Replacing side chains on a nanobody against acylphosphatase

The starting design is a nanobody of 113 residues, modelled against one face of an acylphosphatase from Lactobacillaceae. Both chains are numbered sequentially, without an antibody numbering scheme.

Target: MLNYLILVSGRVQGVGFRYFTWQLAKDAGLMGTVRNLDDGRVEIVAQGPAKALRQFLFSIKAGPSPYAKVTKVQVKEQNLADFSSFEITN

Starting nanobody: EVQLVESGGGVVQPGGSLRLSCVASRIDYRMEIMAWYRQTPGNQRDWLATINEDGDADYADSVKGRFTVSRDNAKNTVYLQMNSLRPEDTALYYCRDLLMGYWGQGTLVTVSS

Structure prediction before any mutation:
């Protein structure tokens, strides 16, 4: 079990990216949150098995469509947290 | 199969510095999001730092300000510069490709007076 804080830059707000992230996380059995940041980035907290997280990170980096464009991904490992679901929080 | 090879470990006194390198075995493999970890006996691997393709770095609080991760894409190499070393930094140090899941074999750093 690992926890990643993932910061996604690019054209990622107002283009369905949080919904894409939510669906992807649920399908992968990951817990955590996704939200828009005031600086235009999307913040993802994703918690689960290492293999699921690696596949999730790969898919996030590739992006959901031509209209949502991921230009930069930053990753930070965090301590495990108490989650019961994966939620969009703003 | 890609092999990541760490080097630069050794014995150093407290307050000293070391520079670790991590190089990939294959020219056709391109490092993307890379990280450094360390492990002490009987414990899990601890995340230290991550660096993306653009050179943006993030650090664990325990090493921030003392360790610097960098990369040289022409050499397919990632570095960890470790300054102001302390006895508690004694560990086996690993690099990892976060997207592909590869691990290196580790390089031993010993900080002792």

The nanobody's CDR2 loop lies along a target strand running from Thr71 to Glu77, and its framework residues Tyr37 and Trp47 meet the end of that stretch. CDR3 sits by a target helix carrying Arg54, Leu57, Phe58 and Lys61, while CDR1 touches both helix and strand.

Every structure and outcome here comes from computation, and no affinity has been measured. Each variant is compared with the parent, meaning the best design so far, and all replacements are in the nanobody.

What does L99A do in CDR3? Prediction: binding is much weaker. The parent's Leu99 rests against target Leu57 and Lys61, whereas the alanine variant has no reliable docked position. A lone methyl group probably leaves too little nonpolar surface against the helix.

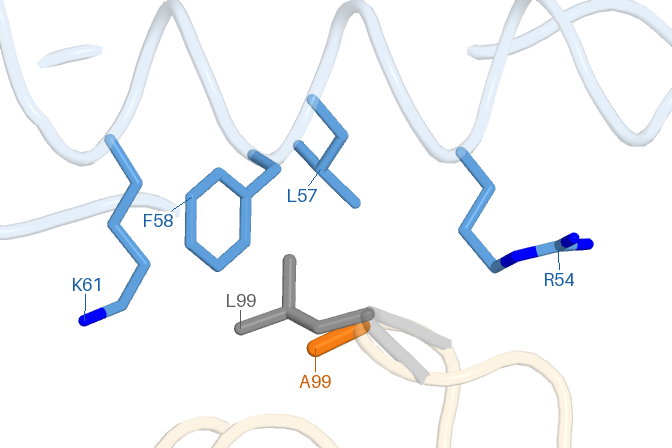
L99A, laid onto the parent's pose near target Leu57 and Lys61, with the old side chain gray, the new one orange and target residues blue. These views use one predicted model apiece and draw its polar contacts as dashes; the discussion ignores those that don't recur across predictions.

How does D56F fare in CDR2? Prediction: affinity is far lower. The nanobody's Asp56 forms a salt bridge with target Lys72 and lies against Gln74. With phenylalanine, the complex cannot be modelled with confidence. The ring has no charge to offer the lysine, which may account for the loss.

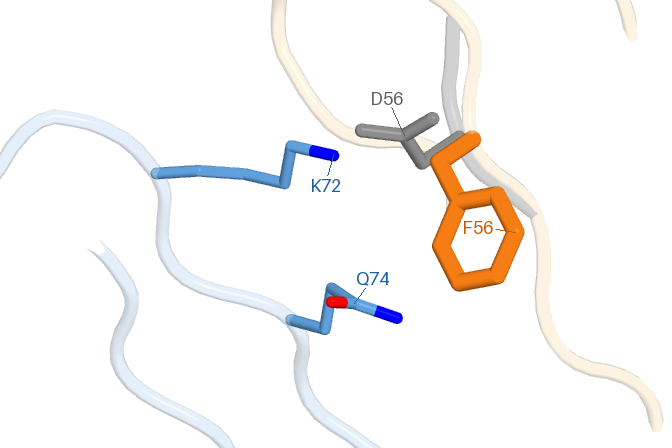
D56F beside target Lys72 and Gln74.

What about N52M, in the same loop? Prediction: it weakens binding greatly. The parent's Asn52 hydrogen bonds to the backbone of target Val73, and the variant finds no convincing pose. Exposed backbone suits a polar partner, and methionine is probably a poor substitute for the asparagine amide.

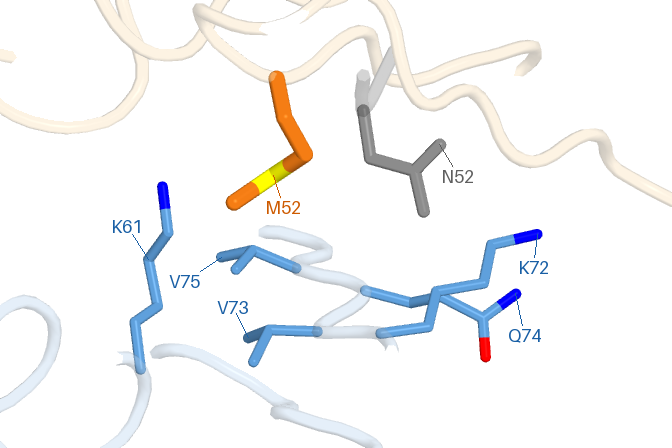
N52M near target Lys72, Val73 and Gln74.

What happens with Y59D and L99S together? Prediction: binding is far weaker. The nanobody's Tyr59 only grazes target Lys76, while Leu99 covers Leu57 and Lys61. The variant's placement is uncertain. Losing the leucine's bulk would echo the alanine result, but the two replacements cannot be judged separately.

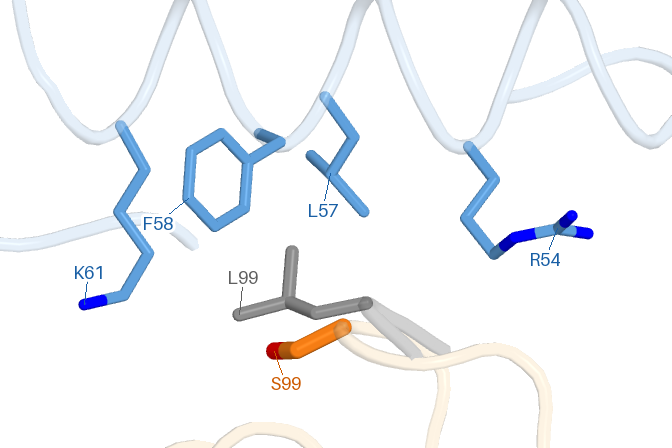
L99S, laid onto the parent's pose near target Leu57 and Lys61.

How does E53D affect the complex? Prediction: affinity is lower. The nanobody's Glu53 makes a salt bridge with target Lys61, and Asp53 keeps it, so the contacts alone do not explain the drop. The shorter side chain may reach the lysine with less favorable geometry.

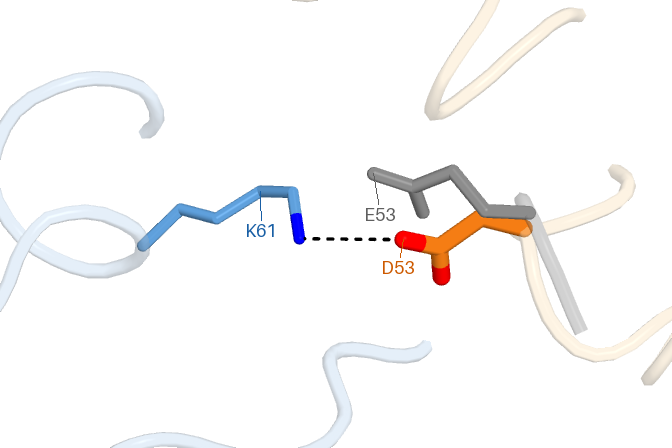
E53D beside target Lys61.

What follows from pairing D56Y with G101D? Prediction: the pair weakens binding. Tyr56 still touches target Gln74, but the salt bridge to Lys72 is gone. In CDR3, Asp101 lies against target Arg54, which glycine hardly reached. The nanobody's Ile33 also loses contact with target Val75. The missing salt bridge is a plausible cause, though neither replacement is tested alone.

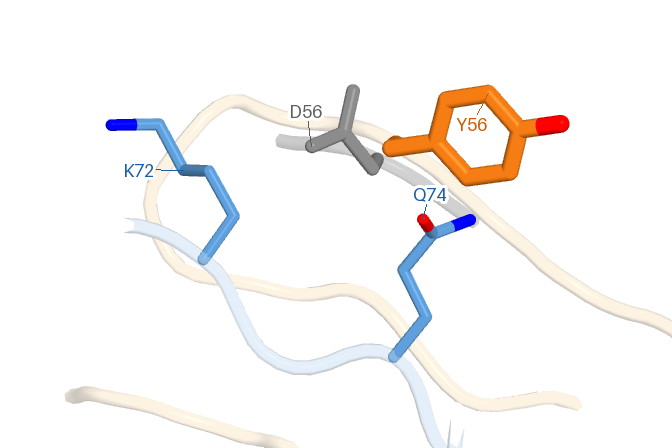
D56Y beside target Lys72 and Gln74.

Where does L98D leave the design? Prediction: affinity falls sharply. The parent's Leu98, in CDR3, sits against target Val75, and the aspartate variant has no dependable pose. Burying a charge beside a nonpolar side chain means giving up water with little in return, a likely cost here.

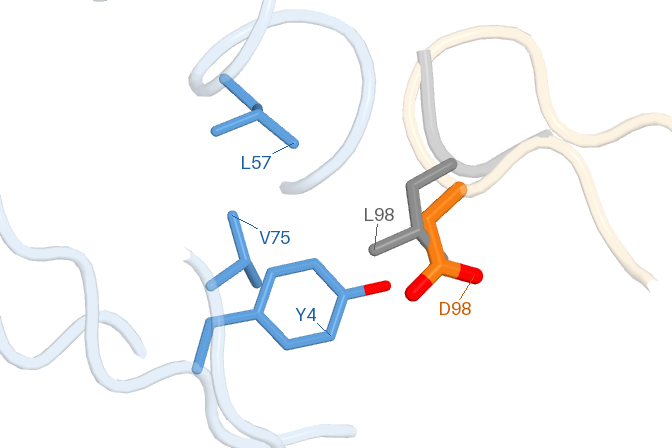
L98D, laid onto the parent's pose near target Tyr4, Leu57 and Val75.

How do T50H and L98V behave together? Prediction: binding is much weaker. Both original residues touch target Val75, and Thr50 also hydrogen bonds to its backbone. The variant cannot be placed reliably. Histidine may be unable to reproduce threonine's compact bond, but this pair does not reveal which replacement is responsible.

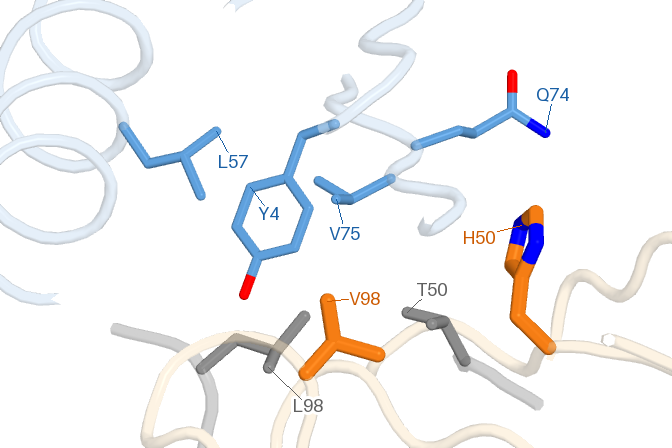
L98V and T50H near target Tyr4, Leu57, Gln74 and Val75.

What is the effect of G101I? Prediction: it weakens binding. Isoleucine lies against target Arg54, where the parent's glycine makes only a glancing contact. That added contact does not explain the decline. Both variants that alter Gly101 fare worse, so the loop may benefit from glycine's backbone freedom.

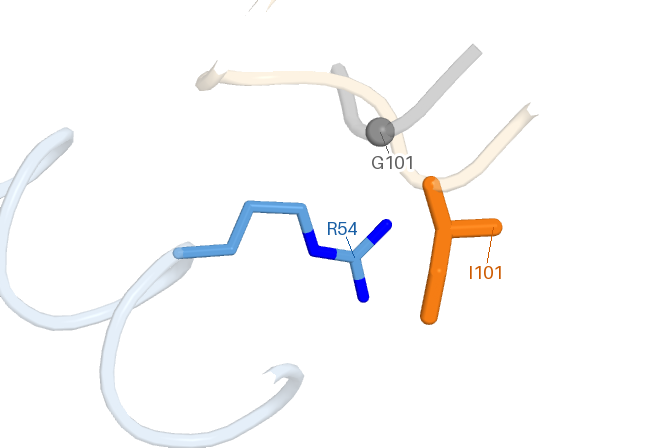
G101I beside target Arg54.

What does T50I do on its own? Prediction: affinity is far lower. The variant lacks a trustworthy pose. Isoleucine is branched like threonine but has no hydroxyl to offer the backbone of target Val75. Together with the histidine variant, this suggests that the position needs a small side chain able to hydrogen bond.

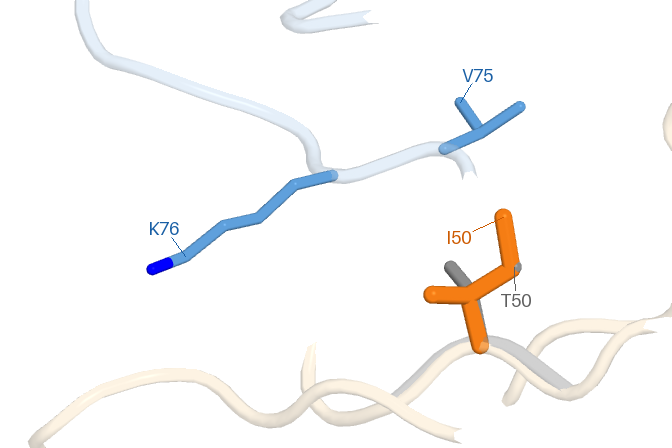
T50I, laid onto the parent's pose near target Val75 and Lys76.

What comes of combining D54H and L99I? Prediction: binding is stronger. His54 lies against target Lys72, as the aspartate did. Ile99 keeps the leucine's contacts with target Leu57 and Lys61 and also reaches Phe58. Its different branching may fit the nonpolar helix surface better, although the gain belongs to the pair. Both replacements carry forward into the new parent.

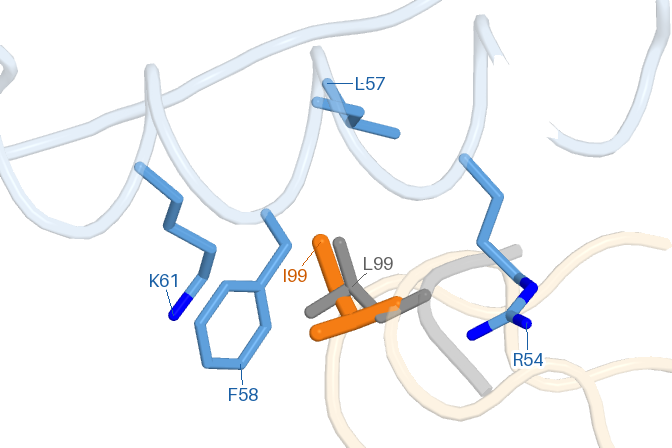
L99I near target Leu57, Phe58 and Lys61.

How does this parent respond to D56W? Prediction: binding weakens greatly. The replacement removes the aspartate that pairs with target Lys72 and touches Gln74, and no credible pose emerges. Tryptophan's large surface apparently cannot make up for the missing charge.

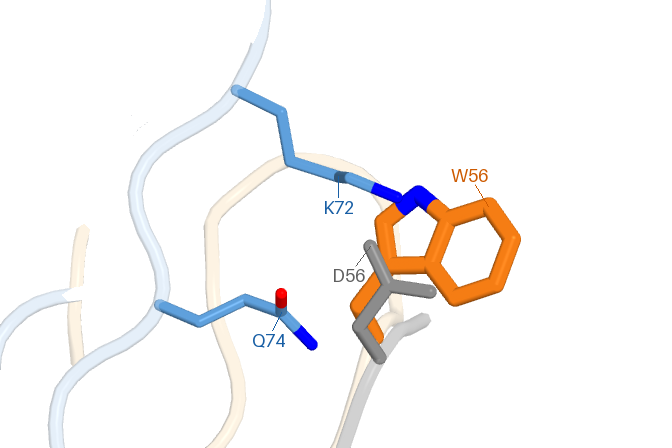
D56W beside target Lys72 and Gln74.

And how does it respond to D56H? Prediction: affinity is again much lower. The docking is uncertain here too. Histidine is polar, but it cannot supply a negative charge to target Lys72. Every variant tried at this position trades the acid for a ring and loses ground, pointing to the salt bridge, though ring bulk could also matter.

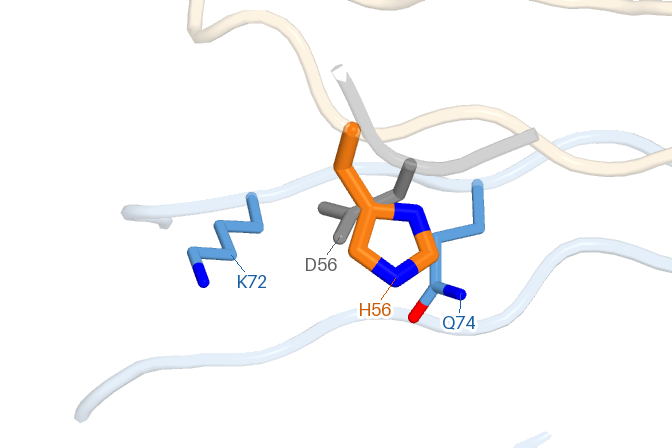
D56H beside target Lys72 and Gln74.

What does D58F do, further along CDR2? Prediction: it strengthens binding. The nanobody's Asp58 only brushes target Gln74, Val75 and Lys76. Phe58 settles against them and extends to target Leu7, probably covering nonpolar surface that the short acid left open. A close approach between the nanobody's Lys64 and target Lys76 also disappears, which may ease repulsion. This variant becomes the parent.

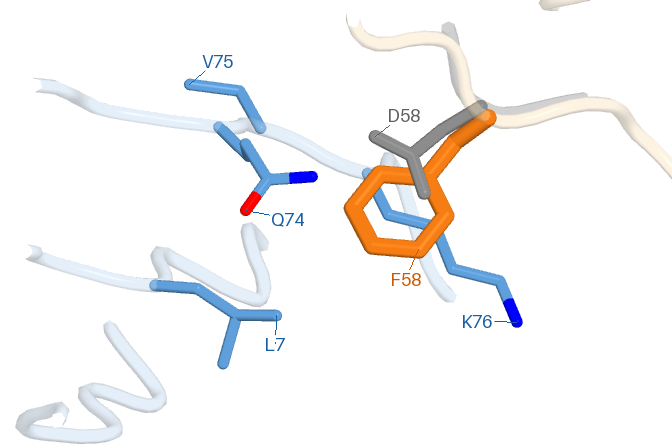
D58F near target Leu7, Gln74, Val75 and Lys76.

How does L98V fare by itself? Prediction: affinity is higher. Leu98 touches target Val75, whereas Val98 rests against target Tyr4. Valine stays nonpolar, unlike the aspartate tried here, and its shorter shape may fit better. This casts suspicion on T50H in the earlier pair, although the parent has changed since then. L98V is kept in the new parent.

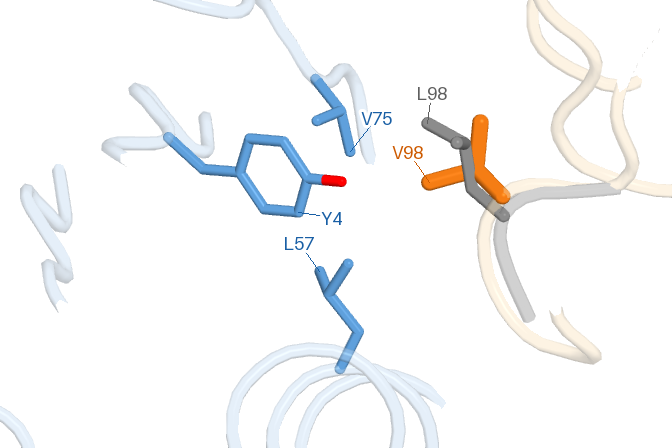
L98V near target Tyr4, Leu57 and Val75.

What happens with I33L in CDR1? Prediction: binding is far weaker. The parent's Ile33 spans helix and strand, touching target Lys61, Val73 and Val75. Leu33 instead skims target Val15, Gly16 and Tyr67, and the nanobody's Thr50 loses its hydrogen bond to the Val75 backbone. These changes suggest that the whole nanobody has shifted, perhaps because the original fit depends on isoleucine's shape.

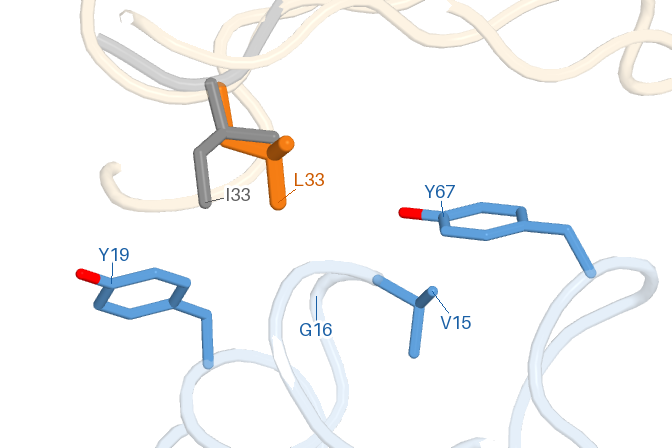
I33L, with the parent laid onto the new pose, near target Val15, Gly16 and Tyr67.

What does R96K do in CDR3? Prediction: affinity is essentially unchanged. The nanobody's Arg96 sits close to target Arg54, placing positive charges side by side. Lys96 avoids that approach and only lightly touches target Tyr4. The contacts do not show why this brings no benefit, and the parent stays as it is.

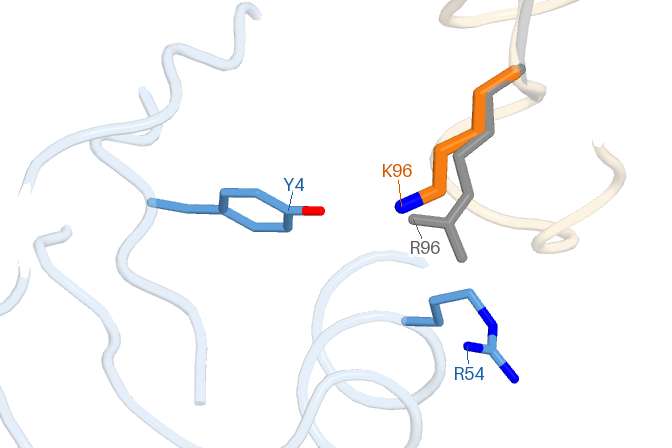
R96K near target Tyr4 and Arg54.

The best design overall carries D54H, D58F, L98V and L99I. Its complex is modelled with confidence, and its predicted binding is much stronger than that of the starting nanobody.

Final nanobody: EVQLVESGGGVVQPGGSLRLSCVASRIDYRMEIMAWYRQTPGNQRDWLATINEHGDAFYADSVKGRFTVSRDNAKNTVYLQMNSLRPEDTALYYCRDVIMGYWGQGTLVTVSS

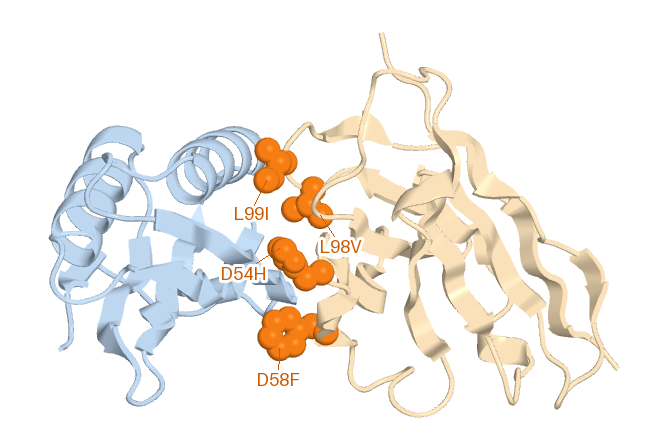
The final complex, with the target pale blue, the nanobody pale orange and side chains that differ from the start as orange spheres.

Along the target strand, the predictions favor compact polar side chains in the nanobody: Thr50 for the backbone of target Val75, Asn52 for the backbone of Val73, and the acidic Asp56 for Lys72. In the final model, His54 also hydrogen bonds to the backbone of target Thr71, though its own contribution is never isolated. At the helix, target Lys61 forms salt bridges with the nanobody's Glu32 and Glu53, and glutamate is preferred over aspartate at position 53. The framework contacts of Tyr37 with target Glu77, and of Trp47 with Lys76 and Glu77, persist but are untested.

Around these polar contacts, the predictions favor nonpolar side chains of particular shapes. The nanobody's Ile33 fits against target Lys61, Val73 and Val75, and its Val98 against Tyr4. Its Ile99 covers target Leu57, Phe58 and Lys61, while an aromatic ring at nanobody position 58 reaches target Leu7 and the strand from Gln74 to Lys76.

The same predictions argue against rings at nanobody position 56, larger side chains at 50, methionine at 52, small residues at 99, an acid at 98 and replacing Gly101. Even modest exchanges need care, as leucine at position 33 shows. This target appears to reward added nonpolar contact where the nanobody has room for it, provided the backbone hydrogen bonds and lysine salt bridges stay in place.